# Side-chain changes in a minibinder against a phage baseplate assembly protein

The starting design was a 75-residue minibinder modelled against a phage baseplate assembly protein from Enterobacteriaceae. All structures and binding changes described here were predicted by computation, and none was observed in an experiment.

Target sequence: MIGMDRRTGRAVSDTEQLISRLGQVMTTPKGARNRLRDFGSDVLKYYSANITPTTALLMKSAASDALTEPVNGLLDFECSKINIHPREAGCVMEFVGVFNGKTETVSVPLNV

Starting binder sequence: SNYGEGVLLFLDEKGIPYLDYTSDKFISDEELEKKAKKVVKELGYEIINKIFSTMKLESGKIVPLIIFKIRKAEN

Predicted starting complex, target first:
Amino acid sequence: MIGMDRRTGRAVSDTEQLISRLGQVMTTPKGARNRLRDFGSDVLKYYSANITPTTALLMKSAASDALTEPVNGLLDFECSKINIHPREAGCVMEFVGVFNGKTETVSVPLNV
Amino acid sequence: SNYGEGVLLFLDEKGIPYLDYTSDKFISDEELEKKAKKVVKELGYEIINKIFSTMKLESGKIVPLIIFKIRKAEN
């Protein structure tokens, strides 16, 4: 029969899933998964205790590249902005984009 | 409202970056993107993603940054 499509709290659950997927991609180095060699990003390759303008640029570059890789499963998130916010230990990467027709802001903490 | 230097970063299909500085006191973000699209298309590439951010130059000045992922267009 017709779908068992049900309008539940799926929007909240879908957003929680997005946060988890984005966090996994940005914190998983490429090649870390044997069966999905292209899964992940090079974000942590450029991450260091001292975030300089150059390392921030390379981290943003790596994150931008990873967002467009189909194996990472993030194509349903139309990201338009990436910001890096320094912290005492590490930083927080902020991703702003459209997900399910709504603007979402997702933060991914990166610790040493 | 402050027109000035900006940074365009282009990533190829392998994610290898190269950098291009654009300085124009009268270029908005929209005009900068339009100019970038023309140049990329003339080189036989297409833009498949766009991300906005900022970048701090060695002078300490904070400028807009646009990151484009590009792919060679198929003929």

The binder's third strand ran alongside a target strand. Binder Phe52 formed backbone hydrogen bonds with target Ser80 and Ile82, while binder Ile51 lay against target Cys79 through Ile82. Binder Ser53 and Thr54 both hydrogen-bonded to target Lys60.

Other parts of the sheet faced a target helix. Binder Leu9 and Leu65 rested on target Leu57, and binder Lys69 formed a salt bridge with target Asp65. Each mutant below was made from, and compared with, the best design at that point, called the parent sequence.

## L11Y + K69E

Binder Leu11, on the first strand, touched target Ser61 and Asp65. Binder Lys69, on the fourth, paired with that aspartate and hydrogen-bonded to target Thr68. Changing them to tyrosine and glutamate was predicted to weaken binding. No reliable pose emerged. Glutamate may have repelled target Asp65, although its effect could not be separated from the tyrosine's.

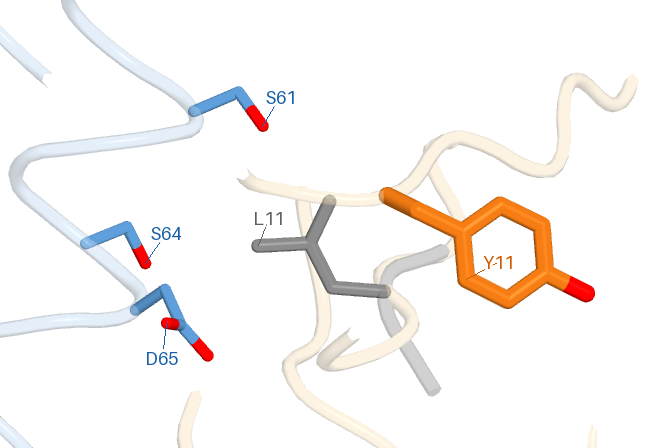
L11Y is overlaid on the parent's pose near target Ser61, Ser64 and Asp65, with the old side chain gray, the new one orange and target residues blue. Each close-up shows one of several predicted models, with close polar atoms joined by dashes; only those that persist from model to model count as bonds in the text.

## L65F

Binder Leu65, which met target Leu57 from the fourth strand, became phenylalanine. The mutant underperformed in silico and could not be placed with confidence. Both side chains are hydrophobic, so the ring's size or rigid shape was the likelier problem.

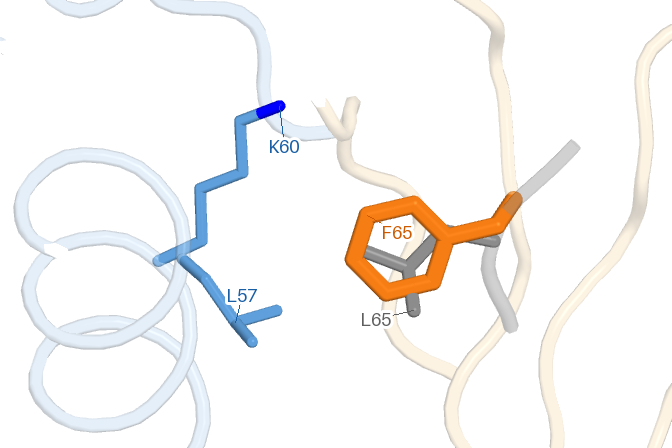
L65F is superimposed on the parent's pose beside target Leu57 and Lys60.

## I51S + L65Y

Serine replaced binder Ile51, which lay along target Cys79 through Ile82, and tyrosine replaced binder Leu65 beside target Leu57. The pair was expected to hurt binding. The bound arrangement was uncertain, but lost hydrophobic surface at the first site or added bulk at the second could have contributed.

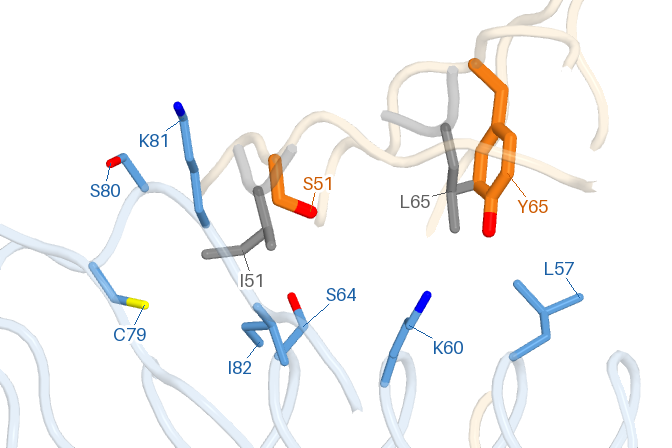
I51S + L65Y is laid onto the parent's pose with target Leu57, Lys60, Ser64 and Cys79 through Ile82.

## I51T + K69Y

Binder Ile51, against the target strand, became threonine, and binder Lys69, the partner of target Asp65, became tyrosine. Together they were predicted to be damaging, and no dependable pose was found. Threonine is smaller and more polar than isoleucine, and tyrosine lacks lysine's positive charge, so either could have been responsible.

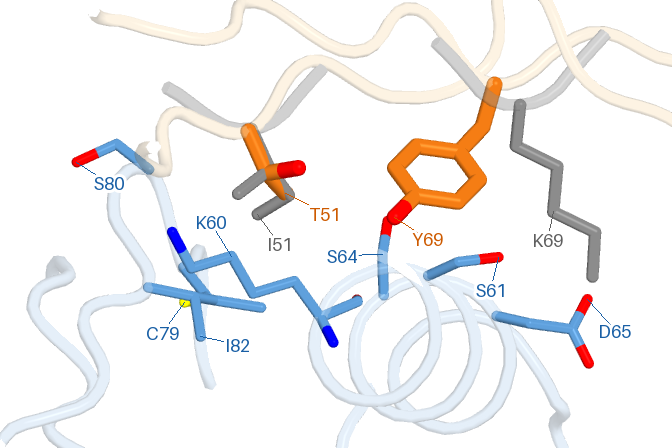
I51T + K69Y is overlaid on the parent's pose among target residues including Asp65, Cys79, Ser80 and Ile82.

## E13D

Binder Glu13, a loop residue with no lasting target contact, was shortened to aspartate. This change was predicted to strengthen binding and entered the parent sequence. The aspartate had no steady partner either, so the contacts did not explain the gain.

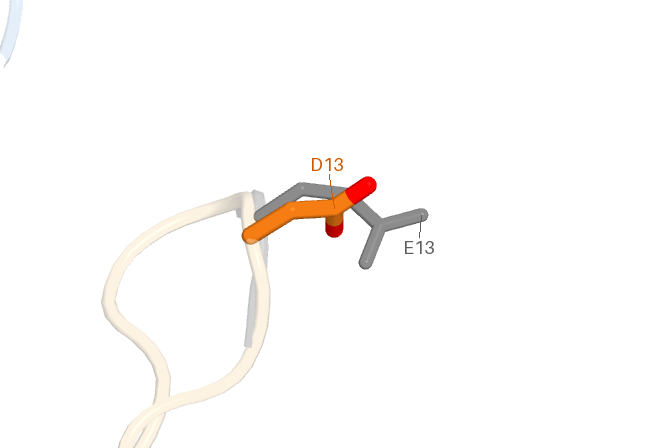
E13D is shown with no target residue near enough to draw.

## F52S

Serine replaced binder Phe52, whose backbone paired with target Ser80 and Ile82. The mutant underperformed in silico. Those backbone bonds survived, while binder Leu9 lost target Leu57 and binder Leu11 gained contact with target Asp65. The ring may have helped hold the strand in position, since phenylalanine favors strands more than serine does.

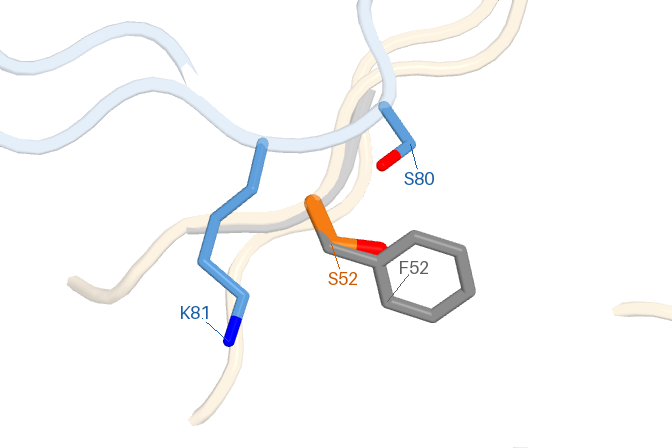
F52S appears beside target Ser80 and Lys81.

## L11Q + F26P

Binder Leu11, then resting on target Ser61, became glutamine. Binder Phe26, in a loop without steady target contact, became proline. The pair was predicted to be highly advantageous, and both changes were carried forward.

The glutamine only grazed target Leu58 and the proline found no partner, but the binder shifted. Its Phe10 settled against target Leu57 and Leu58, and its Asp13 formed a salt bridge with target Lys45. Meanwhile binder Leu9 left target Leu57, and target Thr68 lost its packing with binder Asn49 and its hydrogen bond with binder Lys69. The new seating probably accounted for the gain, though neither change could be credited alone.

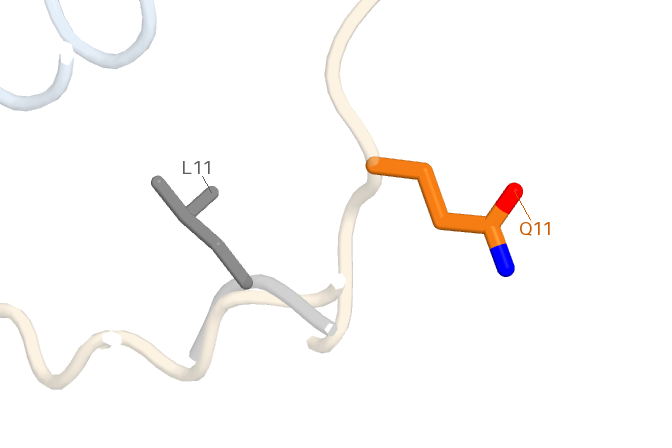
L11Q is shown with the old binder laid onto the new pose and no target residue within drawing range.

## I47V

Binder Ile47, on the third strand but without a regular target partner, was trimmed to valine. The change was predicted to be tolerated, with no clear benefit, and was not kept. Valine also made no steady contact, and binder Asn49 merely switched its hydrogen bond from target Asp65 to Ser64.

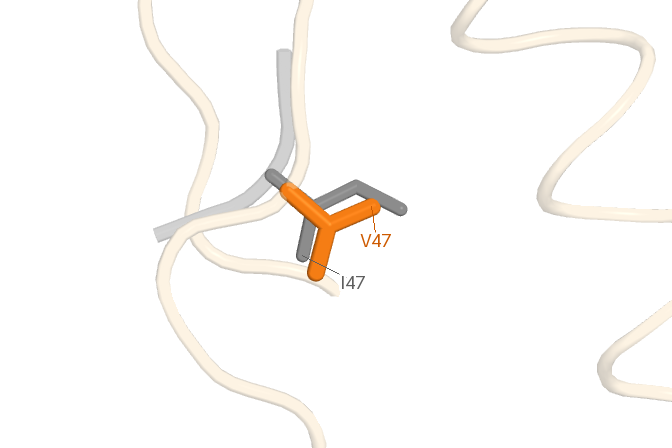
I47V is shown with no target residue close enough to include.

## I51R

Arginine replaced binder Ile51, which by then touched target Ser64 as well as Cys79 through Ile82. This was predicted to weaken binding greatly. The mutant had no trustworthy pose, and a long, charged side chain was probably a poor fit where a compact hydrophobic one had nestled.

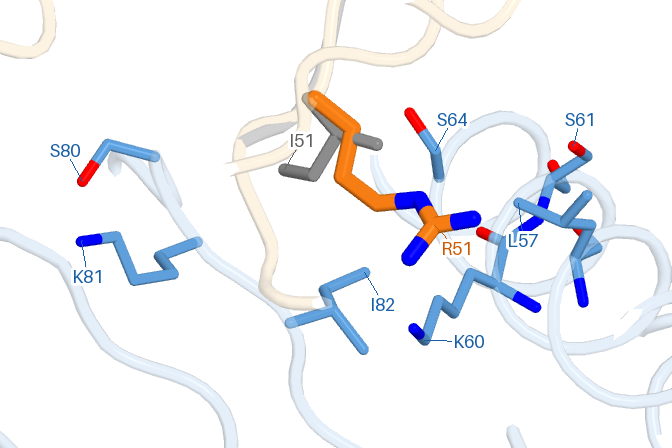
I51R is superimposed on the parent's pose among target residues including Lys60, Ser64, Lys81 and Ile82.

## F52S in the L11Q + F26P background

In this parent sequence, binder Phe52 lay against target Ser80 and Lys81 in addition to making its backbone bonds. Changing it to serine was expected to hurt severely, and no reliable pose remained. The ring's added packing may explain why the same change cost more than before.

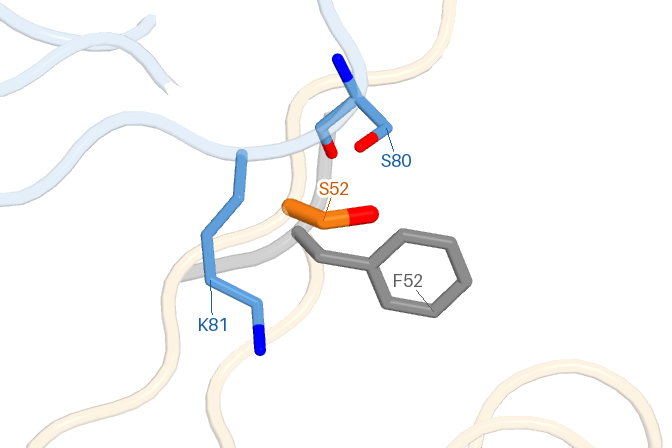
F52S is laid onto the parent's pose next to target Ser80 and Lys81.

## K50Q + L65W

Binder Lys50, which brushed target Ser64 from the third strand, became glutamine, and binder Leu65, on target Leu57, became tryptophan. The mutant underperformed badly in silico. Both new residues kept those contacts, but binder Met55 lost its hold on target Leu57. Crowding by the large ring would fit the earlier aromatic mutants, although K50Q could also have contributed.

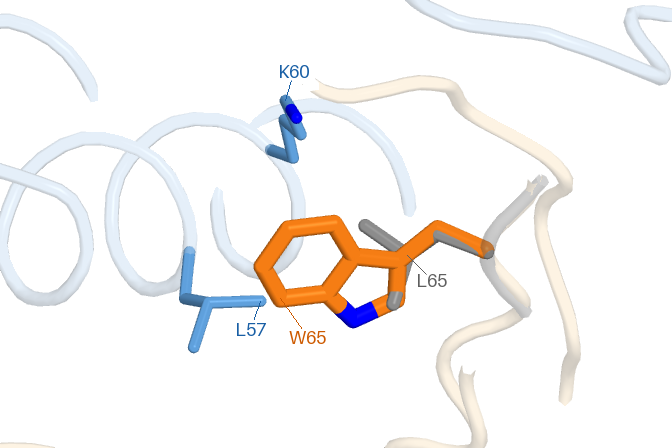
L65W appears with target Leu57 and Lys60.

## D12N + I51V

Binder Asp12, on the first strand, lightly touched target Tyr46 and Leu58, while binder Ile51 spanned target Ser64 and Cys79 through Ile82. Changing them to asparagine and valine was predicted to be very damaging.

The asparagine skimmed target Asp65, and the valine retained only target Ser80 and Ile82. Binder Phe10 gained target Ser61, but several polar links disappeared, including the salt bridge from binder Lys14 to target Asp42. Reduced packing, a disturbed loop or both could have caused the decline.

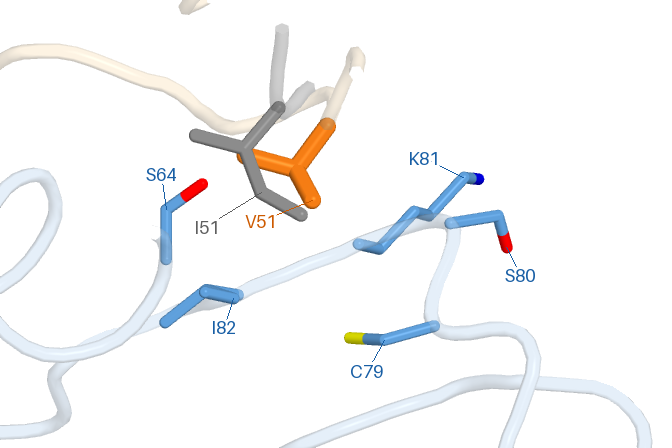
I51V is shown against target Ser64 and Cys79 through Ile82.

## D13I

Isoleucine replaced binder Asp13, which formed a salt bridge with target Lys45 and hydrogen bonds with target Tyr46. Binding was predicted to weaken sharply. The isoleucine made no steady contact and the binder moved. Its Leu9 regained target Leu57 and its Gln11 bonded to target Ser61, but its Phe10 packing and Lys14 salt bridge were lost. The aspartate had apparently helped anchor the parent's pose.

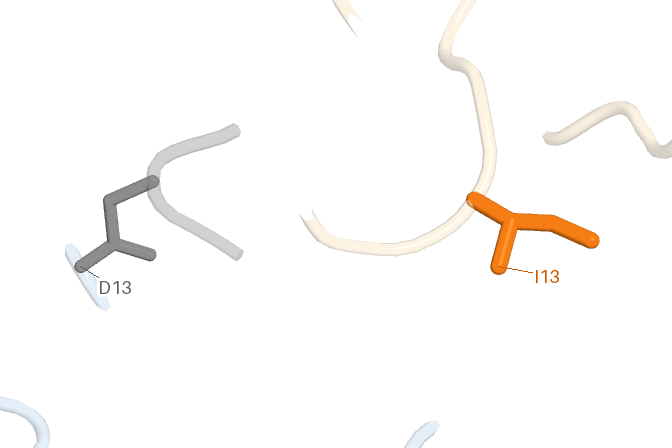
D13I is shown with the old binder overlaid on the new pose and no target residue near enough to draw.

## L65Q

Binder Leu65, still against target Leu57, became glutamine. This mutant outperformed the parent sequence in silico and replaced it. The glutamine hydrogen-bonded to target Lys60, although binder Asn49 lost its bond to target Asp65 and binder Met55 left target Leu57. A slender, flexible amide could probably engage the lysine without the bulk of a ring.

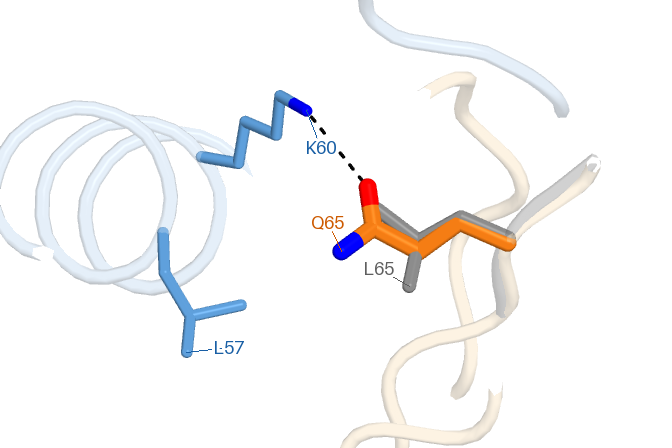
L65Q appears beside target Leu57 and Lys60.

## Y18I + I51H

Binder Tyr18, which leaned on target Ser61 from the second strand, became isoleucine. Binder Ile51, against target Ser64 and Cys79 through Ile82, became histidine. The combination was expected to hurt greatly.

The new isoleucine touched target Leu57 instead. The histidine met target Lys60, Ser64 and Ile82 but gave up Cys79 through Lys81, and binder Asp13 lost its backbone bond to target Tyr46. Poorer coverage of the target strand was a plausible cause, though neither change was tested alone.

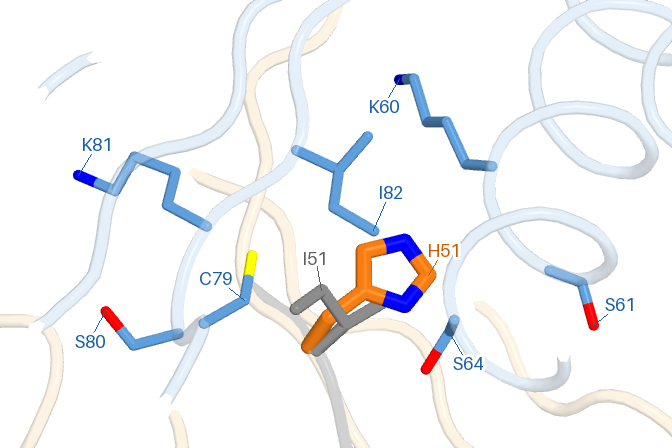
I51H is shown with target Lys60, Ser61, Ser64 and Cys79 through Ile82.

## K69V

Valine replaced binder Lys69, which lay against target Asp65 and formed a salt bridge with it. The change was predicted to be highly damaging. Valine had no lasting target contact and the pose shifted, suggesting that lysine's reach and charge had helped locate the binder.

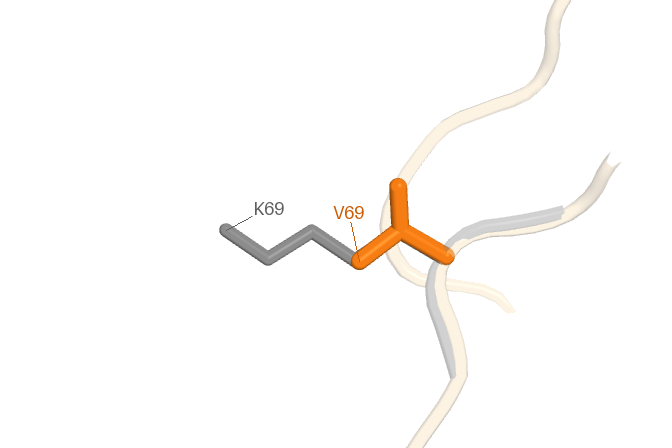
K69V is shown with the old binder superimposed on the new pose and no target residue in drawing range.

## E5K + D20A

Binder Glu5, in a loop without a steady target partner, became lysine. Binder Asp20, on the second strand against target Leu57, became alanine. The pair was expected to help, and both changes joined the parent sequence.

The lysine stayed unengaged and the alanine kept the leucine contact. Binder Asn49 gained a hydrogen bond to target Ser64, and binder Met55 reached target Pro53. Removing a charge beside a hydrophobic residue may have helped, as might the binder's altered overall charge.

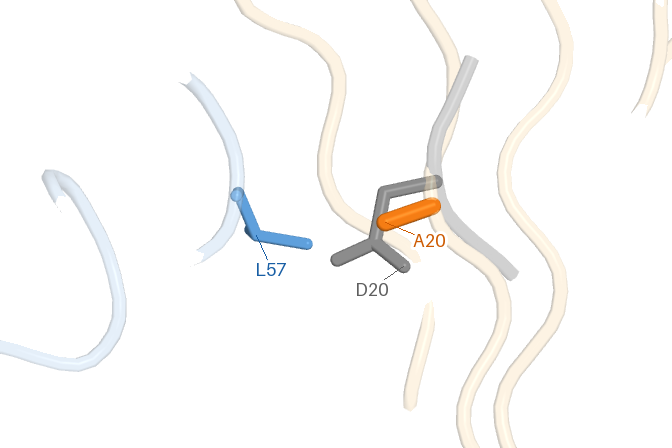
D20A appears next to target Leu57.

## Y18F

Binder Tyr18 rested on target Ser61 and hydrogen-bonded to target Asp65. Changing it to phenylalanine was predicted to leave binding about the same, so the tyrosine stayed. The ring still touched target Ser61, suggesting that the lost hydroxyl bond had added little.

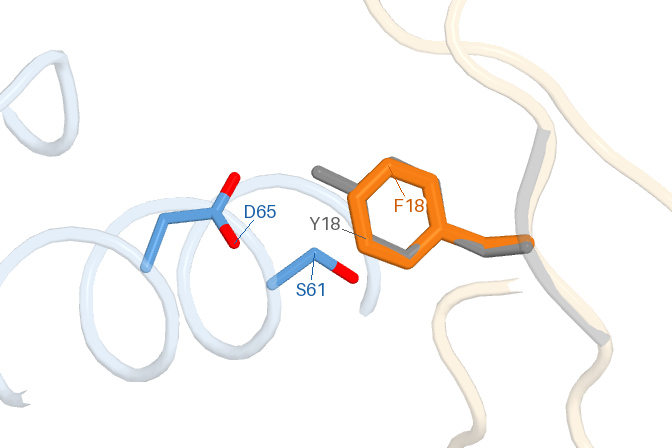
Y18F is shown with target Ser61 and Asp65.

## L8N

Binder Leu8, on the first strand, had only glancing contact with target Leu57. Its change to asparagine was neutral in silico and was not retained. The new contact was equally faint, consistent with a minor role at the interface.

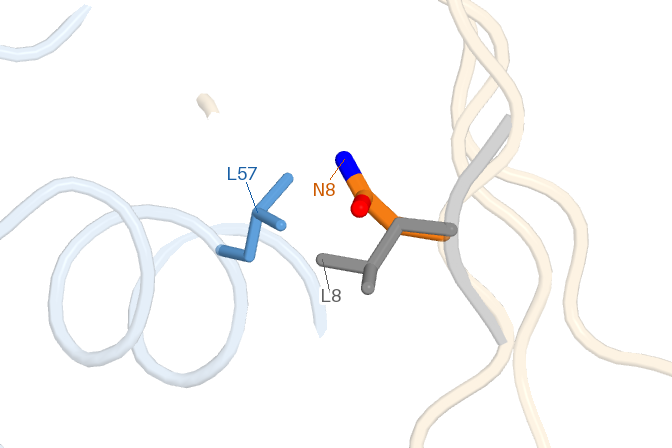
L8N appears near target Leu57.

## The final design

The best design carried E5K + L11Q + E13D + D20A + F26P + L65Q. It far outperformed the starting design in silico, and its interface was modelled with confidence.

Final binder sequence: SNYGKGVLLFQDDKGIPYLAYTSDKPISDEELEKKAKKVVKELGYEIINKIFSTMKLESGKIVPQIIFKIRKAEN

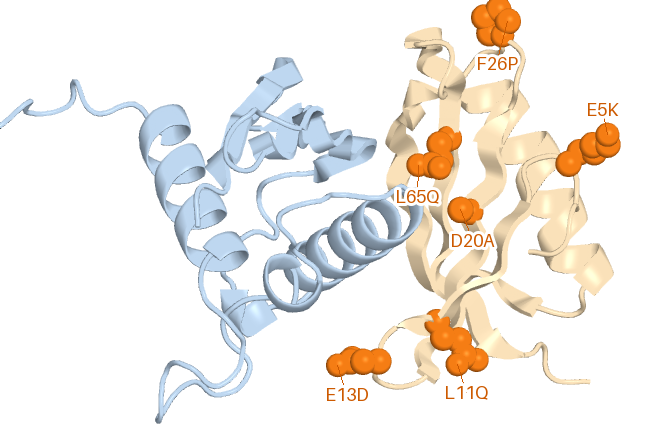
The final complex is shown with the target pale blue, the binder pale orange and the side chains that differ from the start as orange spheres.

## What this target wanted from a binder

The predictions favored a binder strand paired with target Ser80 and Ile82, carrying isoleucine at position 51 and phenylalanine at 52. Every mutant that replaced either fared worse, although only I51R and F52S isolated those positions.

Around that strand, they favored complementary charges: binder Lys69 against target Asp65, and binder Asp13 and Lys14 against target Lys45 and Asp42, respectively. Target Leu57 ended up covered by the binder's nonpolar Phe10, Ala20 and Ile67, while binder position 65 did best with a glutamine that reached target Lys60. Either tyrosine or phenylalanine served at binder position 18, and positions 8 and 47 tolerated the changes tried.

On the binder, the predictions argued against aromatic bulk at 65, smaller or polar replacements at 51 and 52, and hydrophobic residues in place of the charges at 13 and 69.